Biochemist: Which surface does this antibody Fv cover on its target, an XRE family transcriptional regulator from Desulfovibrionaceae?

The target sequence is: MDDILLKLGKRIREFRKENGLSQSQLAEKAGLNDKYLGEVERGSNNISIKNLGQIAAALEVETFELLDGSHEYEVDRKELVQKLHKIIESASDEELCAIYGFASDIVN

The starting Fv is: VH: QVQLVESGGGLIQPGGSLRLSCAVSGFTISDNEMTWVRQAPGKGLEWVSVIFPTGRTNYADSVVGRFTISRDNSKNTLYLQMNSLRAEDTAVYYCASNDDDGDTPNGFHYWGQGTLVTVSS VL: DIQMTQSPSTLSASVGDRVTITCRASQSIDTRLAWYQQKPGKAPKLLIYDASKLQSGVPSRFSGSGSGTEFTLTISSLQPDDFATYYCQQLYGRPPYTFGQGTKVDIK

Structural biologist: It mainly covers the target's charged helical stretch from K10 to N19 and the following loop, and also reaches E60. Numbering is sequential along each chain, not by an antibody scheme. Nothing here is measured in a lab; structures and outcomes alike are computed.

Biochemist: In the first trial, which way does affinity move with heavy-chain N98I?

Structural biologist: It is predicted to stay about level. Neither the polar amide nor the hydrophobic isoleucine makes steady target contact from this CDR-H3 position. The starting design remains the parent sequence.

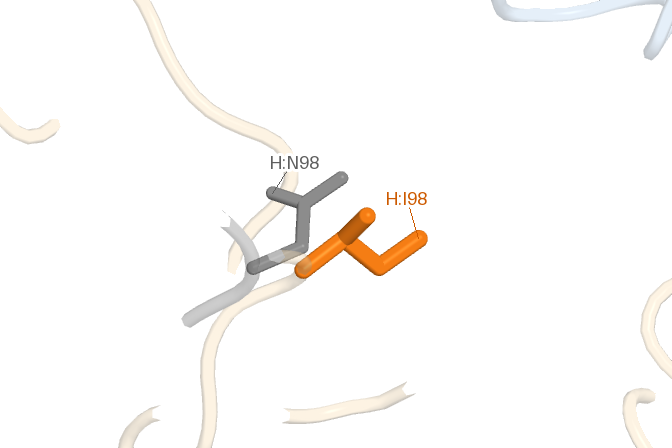
Heavy-chain N98I, old side chain gray and new orange, with no target residue (otherwise blue) near enough to draw. In every panel, a dashed line is a polar contact in that particular model; the discussion ignores those that don't recur across predictions.

Biochemist: If the parent sequence acquires heavy-chain T54H, where does binding go?

Structural biologist: Sharply downward, the prediction says. In CDR-H2, T54 rests against target E14 and F15 and hydrogen-bonds to E18. With histidine, the Fv cannot be placed reliably. The ring may be too large for a spot that suits a small hydroxyl side chain.

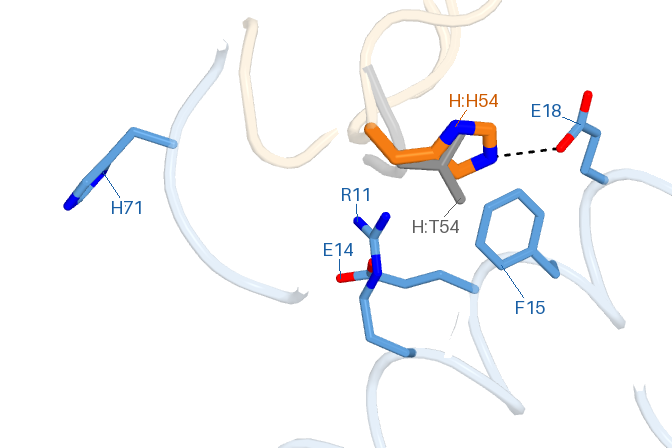
Heavy-chain T54H with target R11, E14, F15, E18 and H71.

Biochemist: Does heavy-chain D100N with light-chain D30E undermine what the parent sequence does well?

Structural biologist: No, predicted binding improves, and both swaps are kept. Heavy-chain position 100 retains its backbone hydrogen bond to target K17. In CDR-L1, light-chain E30 hydrogen-bonds to target Q25, where the shorter aspartate has no steady partner. Extra reach may help, but neither swap is tested alone.

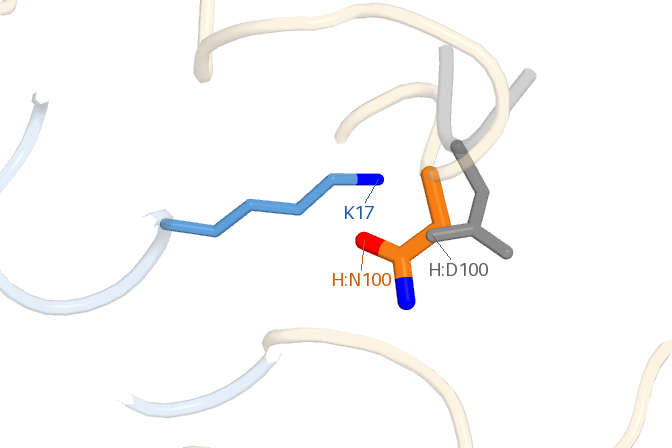
Heavy-chain D100N beside target K17.

Biochemist: Do heavy-chain F52L and T54I together loosen the hold on the target?

Structural biologist: Yes, the predicted hold is far weaker, and no trustworthy arrangement emerges. The pair removes an aromatic ring lying against target E18 and a hydroxyl bonding to it. Either loss could be responsible.

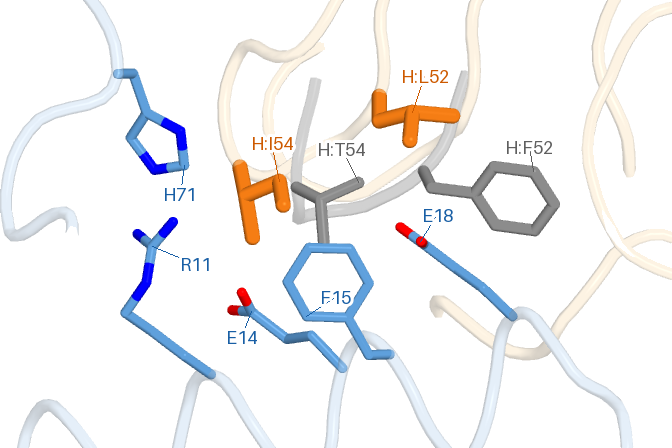
Heavy-chain F52L and T54I with target R11, E14, F15, E18 and H71.

Biochemist: Which way does affinity move with heavy-chain F52Y and N58D?

Structural biologist: Downward, as modelled. Tyrosine still lies against target E18, and neither residue at heavy-chain 58 makes steady contact. Elsewhere, light-chain R94 loses its salt bridge to target E60. That may explain the drop, though I cannot assign it to either swap.

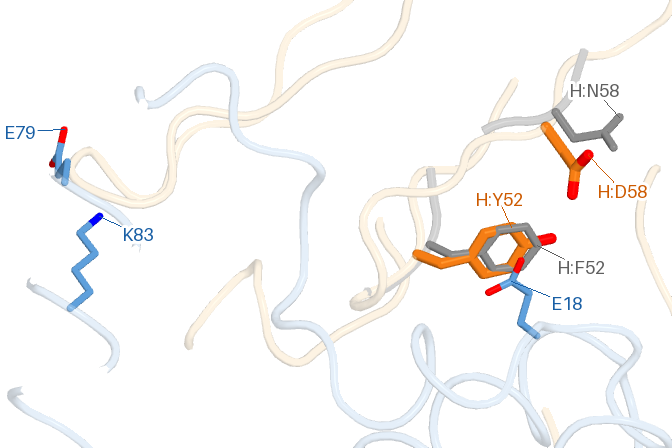
Heavy-chain F52Y and N58D with target E18, E79 and K83.

Biochemist: Suppose the parent sequence acquires heavy-chain G102D. Where does binding go?

Structural biologist: Probably nowhere; the prediction is about flat, so glycine stays. Both residues make a backbone hydrogen bond from CDR-H3 to target K17, and the added carboxylate finds no partner.

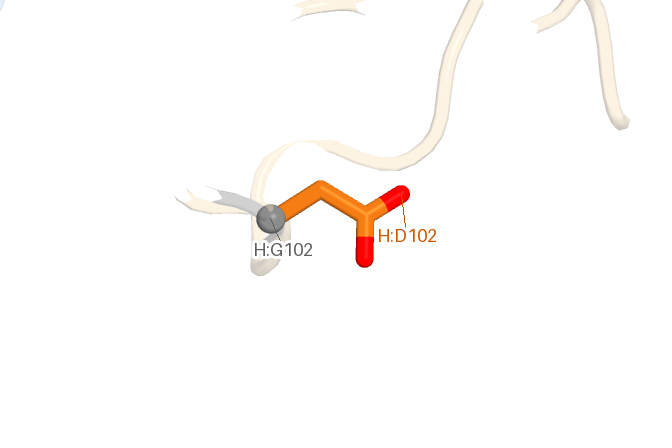
Heavy-chain G102D, with no target residue near enough to draw.

Biochemist: Does heavy-chain G55V undermine the parent sequence?

Structural biologist: No, it builds on it, with better predicted binding, and is carried forward. Neither residue steadily touches the target, so contacts do not explain the gain. Replacing a flexible glycine might steady CDR-H2.

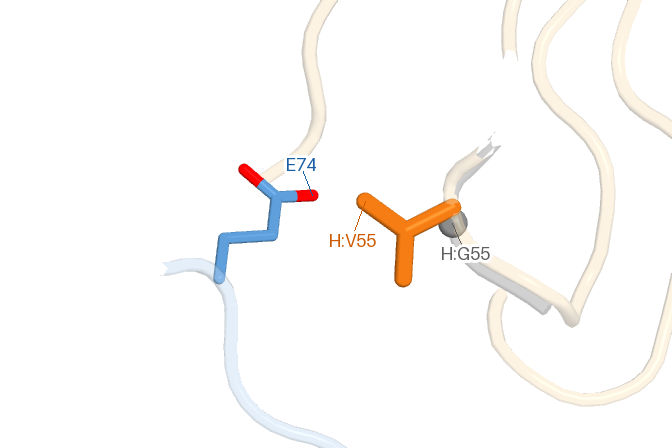
Heavy-chain G55V with target E74.

Biochemist: Does light-chain R94L reduce the Fv's hold?

Structural biologist: Yes, the computed hold falls greatly. This CDR-L3 arginine lies against target N19, hydrogen-bonds to it and forms a salt bridge with E60. Leucine keeps only the packing, suggesting that the polar bonds matter. The heavy chain adjusts too: R56 leaves target F15, T54 settles against E18, and D31 approaches the similarly charged E14.

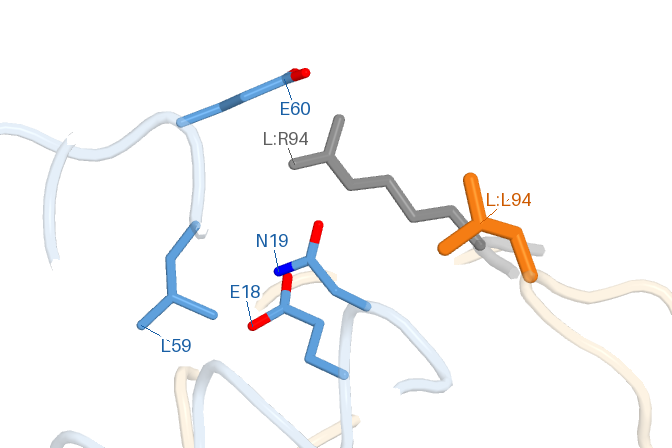
Light-chain R94L with target E18, N19, L59 and E60.

Biochemist: In which direction does heavy-chain S30Y take affinity?

Structural biologist: Predicted affinity stays roughly put, and the swap is not kept. In CDR-H1, serine grazes target E72, while tyrosine only brushes K10, so the ring seems to find little to grip. Heavy-chain D31 again nears target E14.

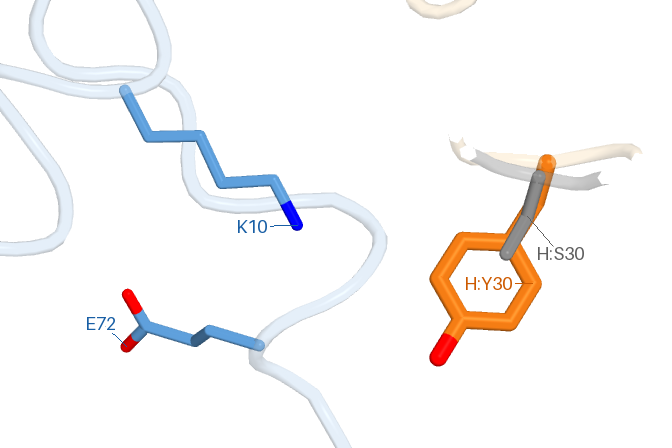
Heavy-chain S30Y with target K10 and E72.

Biochemist: If the parent sequence takes on light-chain G93M, how does binding move?

Structural biologist: Hardly at all in the prediction, so the parent sequence stands. Glycine in CDR-L3 skims target E18, N19 and G20, whereas methionine nestles against G20 and L21 in the target's loop. Added packing need not mean a better design.

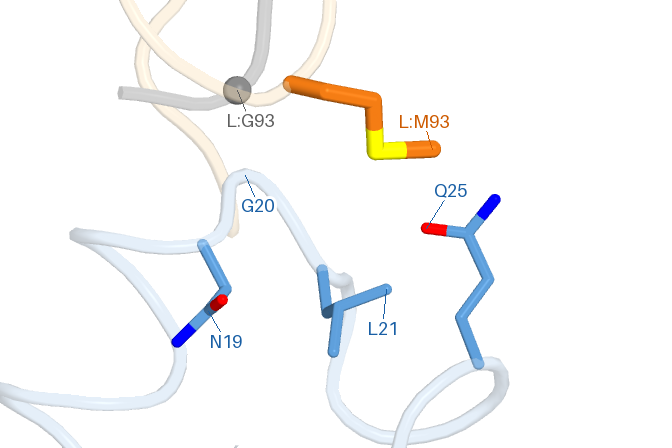
Light-chain G93M with target N19, G20, L21 and Q25.

Biochemist: Does light-chain Y97F undercut what already works?

Structural biologist: No, it is predicted to keep pace, though it is not adopted. Without the hydroxyl, this CDR-L3 residue loses a faint contact with target E18. Heavy-chain N100 gains a hydrogen bond to target K17, while heavy-chain D31 nears target E14; these small changes may offset each other.

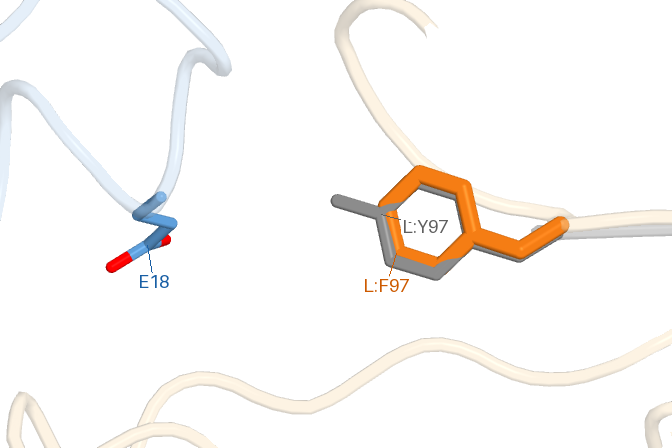
Light-chain Y97F beside target E18.

Biochemist: Does heavy-chain D31W with light-chain G93N weaken the hold?

Structural biologist: Yes, the modelled hold is much weaker, with no dependable placement of the Fv. Tryptophan cannot reproduce the salt bridge from D31 in CDR-H1 to target K10. Light-chain 93 tolerates methionine, but asparagine may behave differently, so this trial cannot apportion blame.

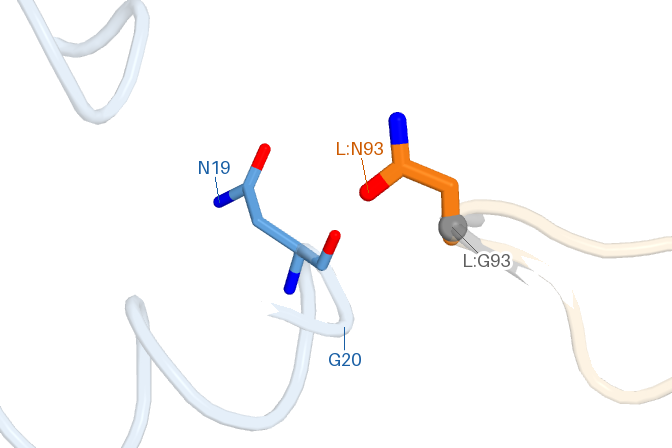
Light-chain G93N, laid onto the earlier design's pose, with target N19 and G20.

Biochemist: Which way does affinity go with heavy-chain P53K?

Structural biologist: Downward, by prediction. Lysine keeps proline's packing against target E14 and adds a salt bridge there, and heavy-chain V55 now meets target H71. However, heavy-chain D31 loses its bridge to target K10. That loss, or losing proline's rigidity in CDR-H2, may outweigh the gains.

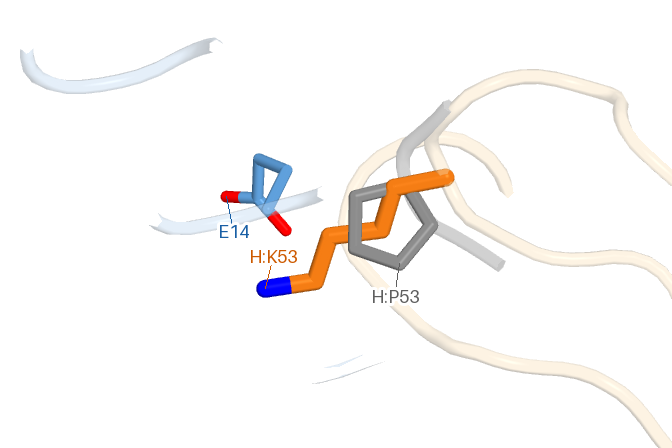
Heavy-chain P53K beside target E14.

Biochemist: Imagine the parent sequence with heavy-chain E33F. Where does binding move?

Structural biologist: Upward, the prediction says, and this becomes the parent sequence. The CDR-H1 glutamate has no steady partner, whereas phenylalanine presses against target K17. Lysine has a long hydrocarbon stem beneath its charge, which plausibly suits an aromatic ring.

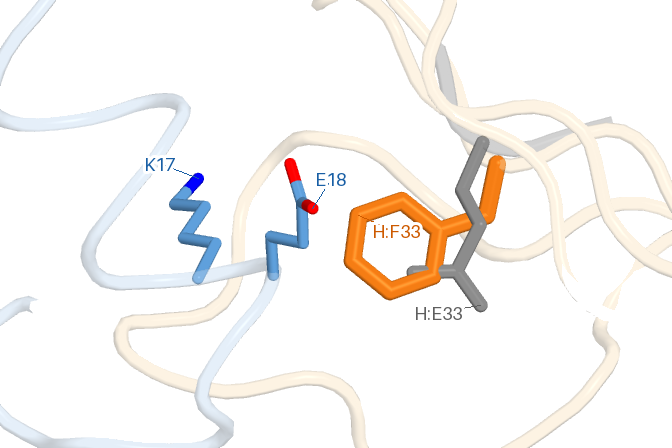
Heavy-chain E33F with target K17 and E18.

Biochemist: Do heavy-chain N98I and D103E undermine that parent sequence?

Structural biologist: No, they improve its predicted binding, and both are kept. I98 still makes no steady contact. In CDR-H3, E103 preserves aspartate's backbone hydrogen bonds with target R16 and Q23 and its packing against S22, but loses the R16 salt bridge. Heavy-chain F33 gains contact with target E18, which may help. N98I alone is neutral in the first trial, hinting at D103E, but the parent sequence differs there and the contacts give no clear explanation.

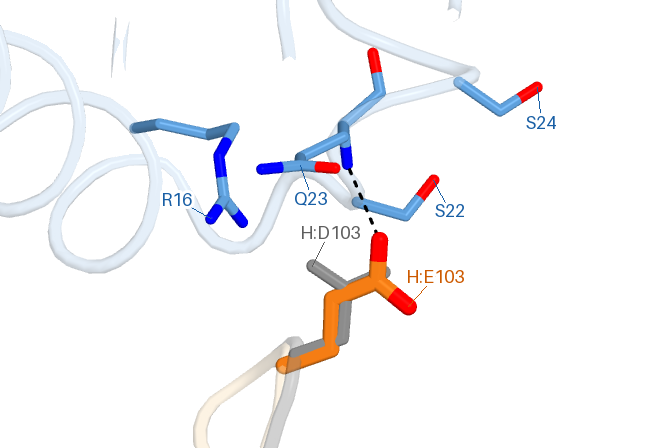
Heavy-chain D103E with target R16, S22, Q23 and S24.

Biochemist: Which design is best overall?

Structural biologist: The one carrying heavy-chain E33F, G55V, N98I, D100N and D103E, plus light-chain D30E. It is predicted to bind far better than the start, with a confidently modelled interface.

Its sequence is: VH: QVQLVESGGGLIQPGGSLRLSCAVSGFTISDNFMTWVRQAPGKGLEWVSVIFPTVRTNYADSVVGRFTISRDNSKNTLYLQMNSLRAEDTAVYYCASIDNDGETPNGFHYWGQGTLVTVSS VL: DIQMTQSPSTLSASVGDRVTITCRASQSIETRLAWYQQKPGKAPKLLIYDASKLQSGVPSRFSGSGSGTEFTLTISSLQPDDFATYYCQQLYGRPPYTFGQGTKVDIK

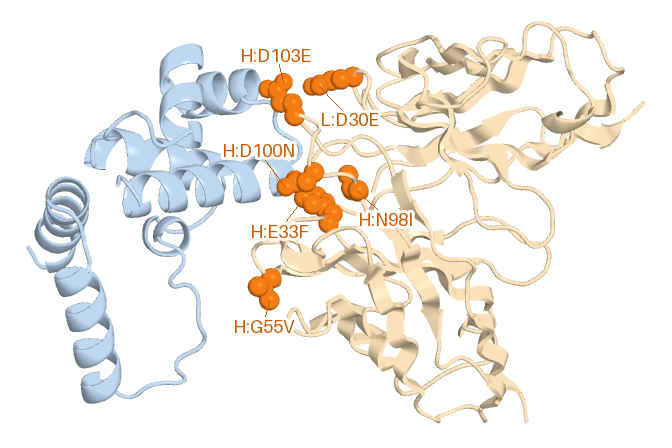
The whole final complex, target pale blue and binder pale orange, with side chains that differ from the start as orange spheres.

Biochemist: What does this target want from a binder?

Structural biologist: The predictions favor a close fit around target E14, F15 and E18, supplied by the heavy chain's aromatic F52, rigid P53, small hydroxyl-bearing T54 and positive R56, which pairs with E18. They also favor an acid at heavy-chain 31 for target K10, and a ring at heavy-chain 33 against K17 and E18.

Heavy-chain N100, G102 and E103 provide backbone hydrogen bonds around target R16 and K17, while heavy-chain T104 covers target L21 and S22. The light chain contributes long polar side chains: R94 for target N19 and E60, and E30 and R32 for target Q25.

The predictions argue against histidine at heavy-chain 54, aliphatic residues at 52 and 54 together, lysine at 53, and leucine at light-chain 94. They favor adding contacts while preserving the salt bridges to target K10 and E60, since variants that lose either fare worse.